Target, a YpoC-like domain-containing protein: MSGAAVFTSYVEKLKEKKVEIKGDRVDILRANPLAYDLSSEVLTDEFPWQETEGFVPVMFELWDELKEKMLPRFQTRKSRCEEDDMLQGIVSMIAMFYWIKGESVQTFEWEHIKQETFPVAPINWTERLEFILLKPTQYHCFIQLDELYTELKKQYGKYEALKKIRQQR

Starting binder, an 82-residue minibinder: SEEEKRIIEQLKIEVAEALKTGTEEALKAVRKKVNKVLVAIHKGEEESEEKQRHLGTLLSLVNAINRRKLELKEEREKREGQ

The predicted pose of the binder on its target:
Amino acid sequence: MSGAAVFTSYVEKLKEKKVEIKGDRVDILRANPLAYDLSSEVLTDEFPWQETEGFVPVMFELWDELKEKMLPRFQTRKSRCEEDDMLQGIVSMIAMFYWIKGESVQTFEWEHIKQETFPVAPINWTERLEFILLKPTQYHCFIQLDELYTELKKQYGKYEALKKIRQQR
Amino acid sequence: SEEEKRIIEQLKIEVAEALKTGTEEALKAVRKKVNKVLVAIHKGEEESEEKQRHLGTLLSLVNAINRRKLELKEEREKREGQ
């Protein structure tokens, strides 16, 4: 199965998970990283792409949770983590790319996503994520995804600092 | 394999040259070569210590290329953003 097919299959699973946009945003995003992007409700004005400072840090916290879940799995004889944990990390990252751009996730087609220009994204993120998607349960893929997260967190921090300076003008 | 070892040693040389040249064109060209070999080995069905060593080496080359590209981007932004 190709990396694009693996990504698409996982997104279809997320589309089937019903999560109400009610209560704690951390619990909502833990249950489904696309919960807000998939919501058709107009009763809330609390959207990640409109309020990135309130949502993007949550995704970094949830990545830390996923890392803690996955690390012990690499100490087993199989030396593999759960595929869905890695795919959740990847989908969460893609969602952040869009949110920081000021948009909900506009497409779930990998070939369209890779054509997008994002103001905040790791260097060469497309080929790095494609490498991971080929065999997402491997330890070296986990390390590469964590490096992508570290880079994204740094780039996001710079972006937010500059935005704050511009607003003070 | 001996062919894989030879290919990887040649890539190390080419990466070192591209890092020294320090242009986006040189880095892009060598990144494509390294990524092609990296993907080919990664796709293989075997799970051997040799495969893991080769992947580790190729990933460190990719990381060095990406770091250098980020440095060039930051240097450009400093000049243009002043």
């Amino acid at each position: 199965m190709s990396g694009a097919a693996v990504f698409t299959s996982y997104v279809e699973k997320l589309k089937e998970k019903k999560v109400e946009i009610k209560g704690d945003r951390v619990d909502i995003l833990r249950a489904n990283p696309l919960a807000y992007d998939l919501s058709s409700e107009v009763l809330t004005d609390e959207f990640p792409w409109q309020e990135t400072e309130g949502f993007v840090p949550v995704m970094f916290e949830l990545w830390d949770e996923l890392k803690e879940k996955m690390l012990p799995r690499f100490q087993t004889r199989k030396s593999r983590c759960e595929e869905d944990d890695m795919l959740q990390g990847i989908v969460s990252m893609i969602a952040m790319f869009y949110w920081i751009k000021g948009e909900s996730v506009q497409t779930f087609e990998w070939e369209h996503i890779k054509q997008e220009t994002f103001p905040v994204a790791p260097i060469n993120w497309t080929e790095r994520l494609e490498f991971i998607l080929l065999k997402p349960t491997q330890y070296h893929c986990f390390i590469q995804l964590d490096e992508l997260y570290t880079e994204l967190k740094k780039q996001y921090g710079k972006y937010e600092a500059l935005k704050k300076i511009r607003q003070q003008r | 394999s001996e062919e894989e070892k030879r290919i990887i040693e040649q890539l190390k040389i080419e990466v070192a040259e591209a890092l020294k040249t320090g242009t986006e064109e040189a880095l892009k060209a060598v990144r494509k070569k390294v990524n092609k070999v990296l993907v080919a080995i990664h796709k293989g069905e075997e799970e051997s210590e040799e495969k893991q060593r080769h992947l580790g080496t190729l990933l460190s080359l990719v990381n060095a290329i990406n770091r250098r590209k980020l440095e060039l981007k930051e240097e450009r932004e400093k000049r243009e953003g002043q």

The site is largely helical. Target Phe131, Leu134 and His140 form a patch of rings and hydrophobic surface, bordered by Lys135 and Gln144. Further along lie loop residues Ile123 and Asn124, with Glu127 nearby, and a helical stretch running from Glu147 to Lys158. The binder covers this surface with its second and third helices and the loop between them.

All structures and binding changes described here are computed, not measured at the bench. Each variant is built from and compared with the parent sequence, meaning the best design up to that point.

## Variant 1: N35H

N35H, in binder helix 2, is predicted to be tolerated, with binding about level. Asn35 rests against target Glu127, and histidine does the same. The ring finds no new partner, and the starting design remains the parent sequence.

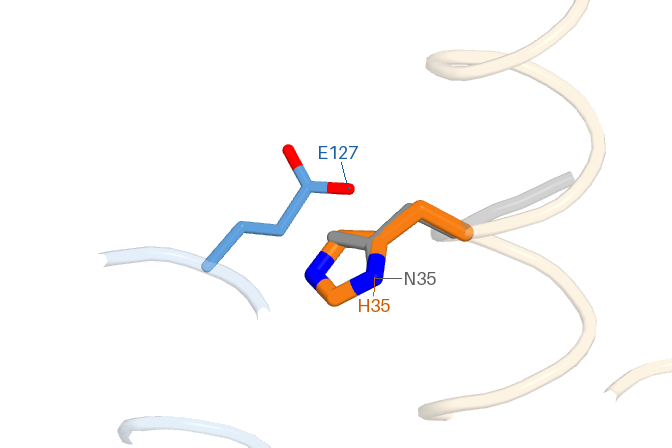
N35H beside target Glu127, with the old side chain in gray, the new one in orange and the target in blue. Here and below, any dashes link polar atoms that lie close in one sampled model; the text follows the consensus of the predictions, so the two can differ.

## Variant 2: H42S

H42S, near the end of helix 2, is predicted to impair binding severely. Binder His42 nestles among target Phe131, Leu134, Lys135 and His140, hydrogen bonding to His140 and to the Phe131 backbone. With serine, the binder can no longer be placed reliably on the target. Serine is probably too short to fill the space or reach those partners, and His42 stays.

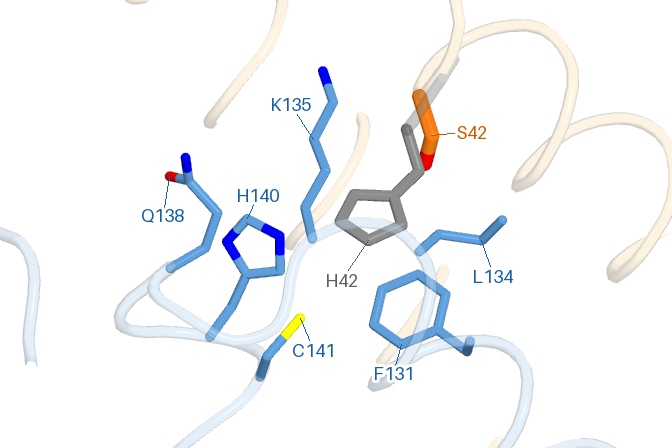
H42S laid onto the parent's pose, among target Phe131, Leu134, Lys135 and His140.

## Variant 3: E74W

With E74W in helix 3, computed binding goes up sharply. Binder Glu74 forms a salt bridge with target Lys158, whereas tryptophan lies against that lysine, and binder Leu70 gains contact with target Glu151. Lysine has a long hydrocarbon stem, and covering it with a broad ring may be worth more than an ion pair that competes with water. E74W is carried forward.

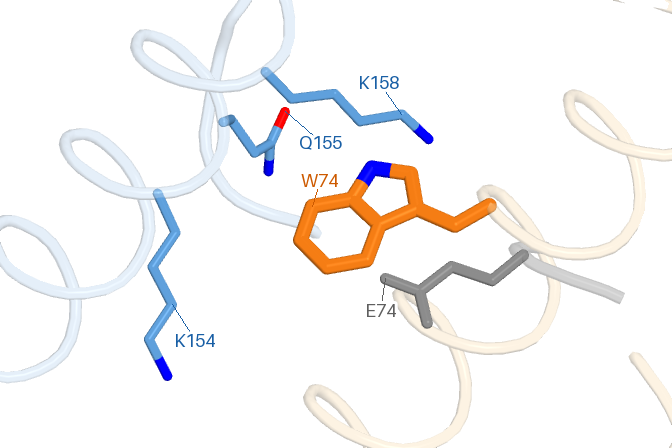
E74W with target Lys154, Gln155 and Lys158.

## Variant 4: L59Q

L59Q, in helix 3, brings a large predicted loss. Binder Leu59 sits against target Phe131, His140 and Gln144, while the glutamine variant has no dependable docked arrangement. The likely cost is putting an amide, which needs water or hydrogen-bond partners, where a hydrophobic side chain covers the target's rings. The parent sequence keeps Leu59.

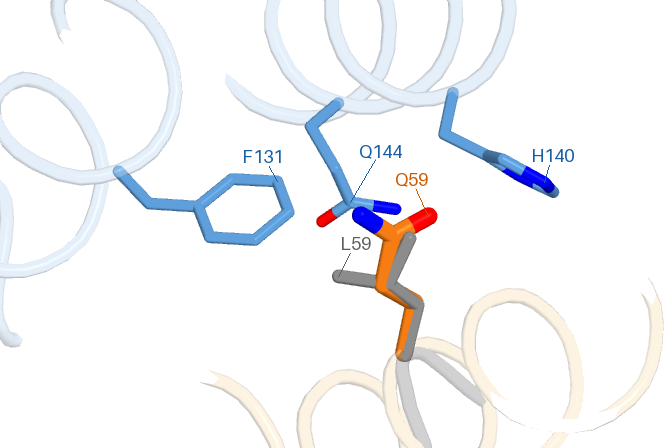
L59Q superimposed on the parent's pose, with target Phe131, His140 and Gln144.

## Variant 5: K73Y and W74Y

Together, the helix 3 substitutions K73Y and W74Y are predicted to be very damaging. In the parent, Lys73 only grazes target Ile123 and Gln155, while Trp74 leans on target Lys158. The variant's placement is too uncertain to read new contacts from. Tyrosine may be a poor substitute for the larger indole, or a ring at 73 may crowd the interface, but the pair cannot tell us which. Neither substitution is kept.

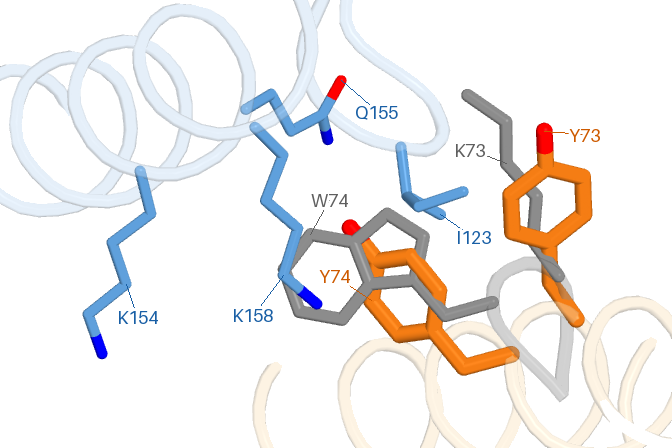
K73Y and W74Y with target Ile123, Lys154, Gln155 and Lys158.

## Variant 6: G56S

G56S, in helix 3, leaves computed binding essentially unchanged. Binder Gly56 makes only glancing contact with target His140, and so does serine. There seems to be room for a small side chain but little for it to do, and Gly56 is retained.

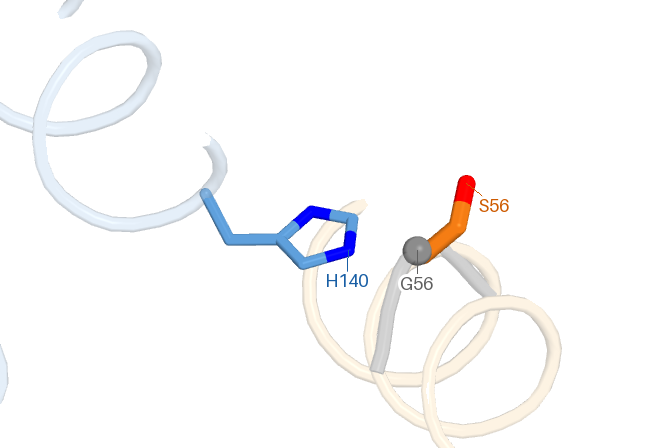
G56S next to target His140.

## Variant 7: G56T

G56T is predicted to be neutral. Threonine loses even the light contact that glycine has with target His140. Elsewhere, binder Asn63 gains a hydrogen bond to target Gln144, and binder Arg67 a salt bridge to target Glu147. These added polar contacts bring no net predicted benefit, so the parent sequence stands.

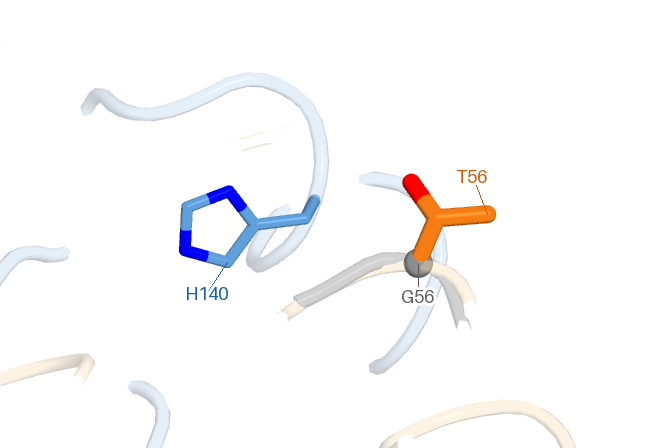
G56T next to target His140.

## Variant 8: R31F

R31F, in helix 2, is predicted to improve binding greatly. Binder Arg31 touches target Asn124 and forms a salt bridge with Glu127, while phenylalanine lies across both residues. In addition, binder Asn63 gains a hydrogen bond to target Gln144, and binder Lys69 loses its bond to Asn124. Polar as this patch is, it appears to suit a flat, rigid ring better than a flexible countercharge. R31F joins E74W in the parent sequence.

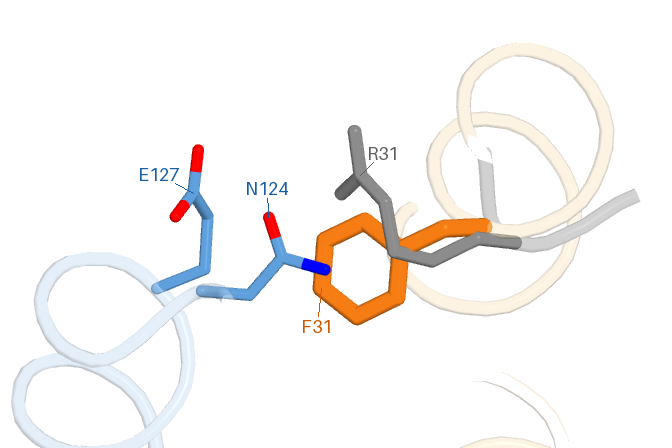
R31F with target Asn124 and Glu127.

## Variant 9: F31Q

Computed binding goes down steeply with F31Q. Glutamine hydrogen bonds to target Asn124 but gives up the ring's packing across Asn124 and Glu127. Binder Asn35 picks up a hydrogen bond to Glu127, and binder Glu47 a salt bridge to target Arg80, yet these apparently cannot replace the lost surface. Phe31 stays.

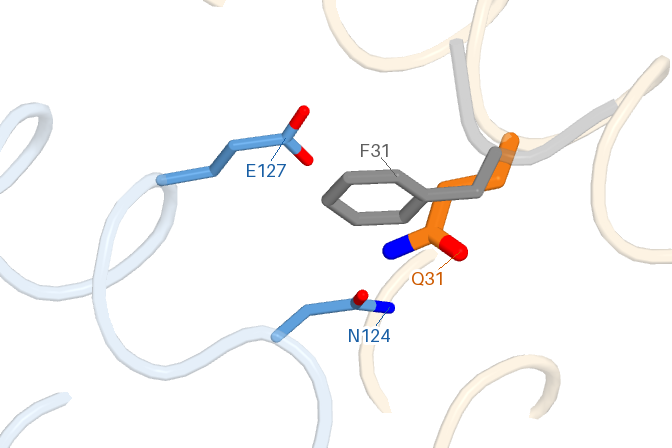
F31Q with target Asn124 and Glu127.

## Variant 10: F31L

F31L produces a large predicted loss. Where phenylalanine covers target Asn124 and Glu127, leucine merely brushes Asn124. Hydrophobicity alone therefore seems insufficient, as the branched side chain lacks the ring's reach and flat face. The substitution is dropped.

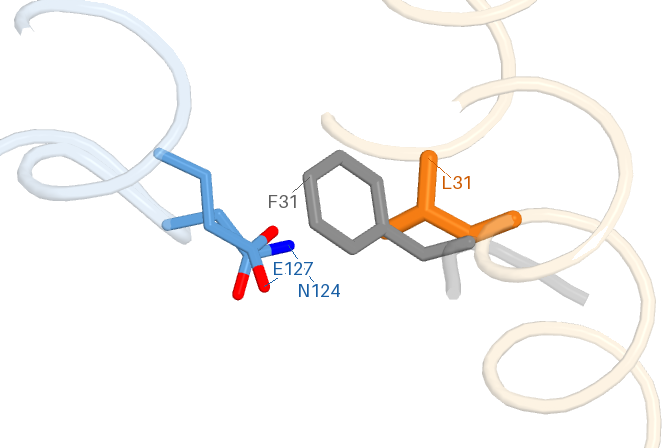
F31L with target Asn124 and Glu127.

## Variant 11: K43L

At the end of helix 2, K43L is predicted to be tolerated, without a gain. Lysine and leucine both rest on target Leu134, which suggests that the lysine's stem already supplies what this contact needs. The parent sequence keeps Lys43.

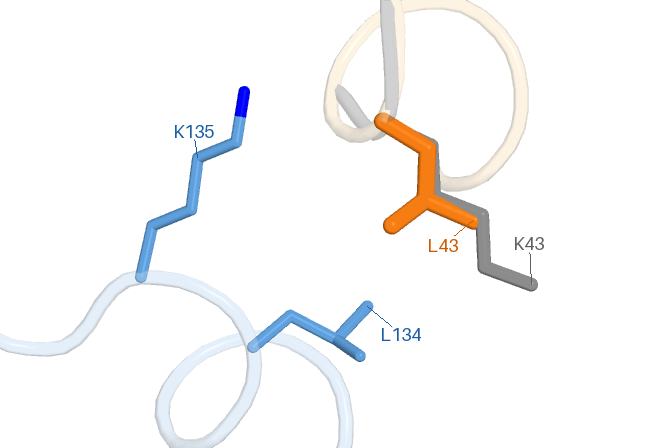
K43L beside target Leu134 and Lys135.

## Variant 12: N63Q

N63Q, in helix 3, makes no appreciable difference to predicted binding. Binder Asn63 hydrogen bonds to target Gln144 and lies against Glu147, whereas glutamine only skims Glu147. A backbone hydrogen bond between binder Gln52 and target His140 also disappears. The thinner contacts do not explain the level result, unless they contribute little to begin with. Asn63 is retained.

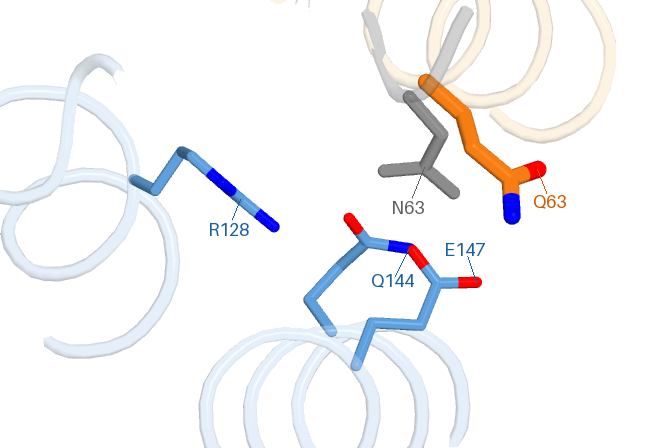
N63Q with target Arg128, Gln144 and Glu147.

## Variant 13: F31H

F31H is predicted to impair binding, though less than glutamine or leucine at this position. Histidine keeps the packing against target Asn124, but hydrogen bonds to Glu127 instead of lying across it. Taken together, the variants at 31 suggest that a flat aromatic ring matters most, with the smaller, more polar imidazole a partial substitute. Phe31 remains in place.

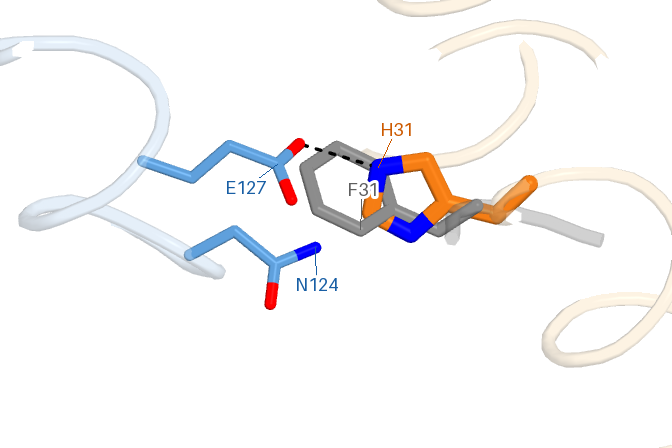
F31H with target Asn124 and Glu127.

## Variant 14: K28Q and Q52D

Combining K28Q in helix 2 with Q52D in helix 3 is predicted to be advantageous. Binder Lys28 has no lasting partner on the target, while glutamine hydrogen bonds to target Asn124. At 52, aspartate keeps the backbone hydrogen bond with target His140, loses glutamine's other bond to that residue, and comes against target Arg77, where a negative charge is plausibly welcome. Binder Val62 also gains contact with target Arg128. Either substitution or both could account for the predicted gain, and they are carried forward together.

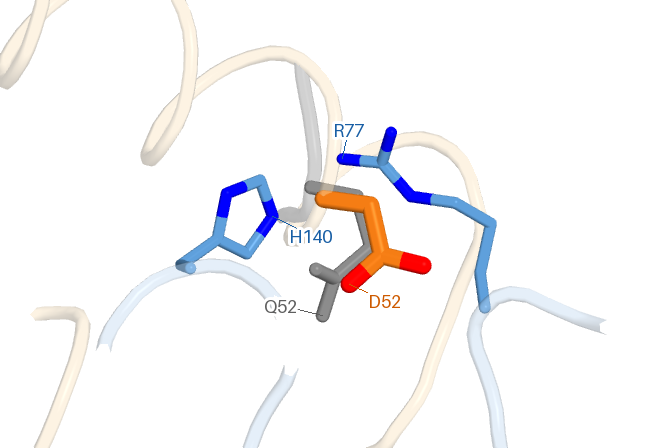
Q52D with target Arg77 and His140.

## Variant 15: K69M and K78A

With K69M and K78A, both in helix 3, computed binding holds steady. Methionine sits against target Ile123 much as Lys69 does, and position 78 has no consistent target contact as either lysine or alanine. Binder Glu49 comes to touch target Arg77, to no evident effect. Neither substitution is adopted.

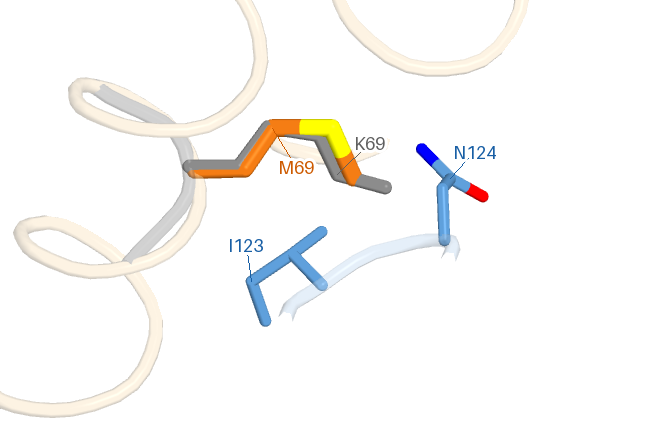
K69M beside target Ile123 and Asn124.

## The final design

The best design is variant 14, which differs from the start by K28Q, R31F, Q52D and E74W. Its predicted binding is far better than that of the starting binder, and its interface is modelled with confidence.

Final sequence: SEEEKRIIEQLKIEVAEALKTGTEEALQAVFKKVNKVLVAIHKGEEESEEKDRHLGTLLSLVNAINRRKLELKWEREKREGQ

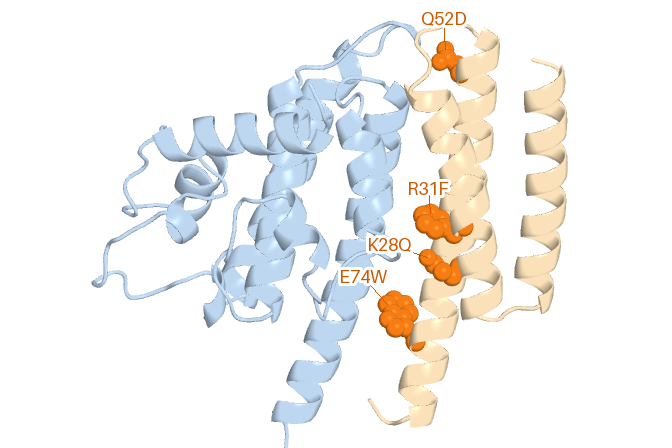
The whole final complex, with the target in pale blue, the binder in pale orange and the side chains that differ from the start as orange spheres.

## What this target wants from a binder

The predictions favor a well-filled core over target Phe131 and His140. Binder His42 provides a ring that both packs and hydrogen bonds, and Leu59 provides hydrophobic bulk. Serine at 42 and glutamine at 59 each cause a large predicted loss. Binder Leu38 and Leu55 line the same patch, although no variant tests them.

Beyond that core, the predictions favor aromatic rings over the starting salt bridges: phenylalanine at binder position 31, across target Asn124 and Glu127, and tryptophan at 74, which in the final design lies along target Lys154, Gln155 and Lys158. Arginine, glutamine, leucine and histidine at 31 all fall short of phenylalanine, and the pair of tyrosines at 73 and 74 is also disfavored. Binder Gln28 and Asp52, facing target Asn124 and Arg77 respectively, add a smaller predicted gain as a pair.

The substitutions tried at binder positions 35, 43, 56, 63, 69 and 78 leave computed binding about where it is, and extra polar contacts alone are a poor guide to improvement. The predictions favor keeping His42 and Leu59, laying broad rings at 31 and 74, and avoiding any trade of that packing for a smaller or more polar side chain.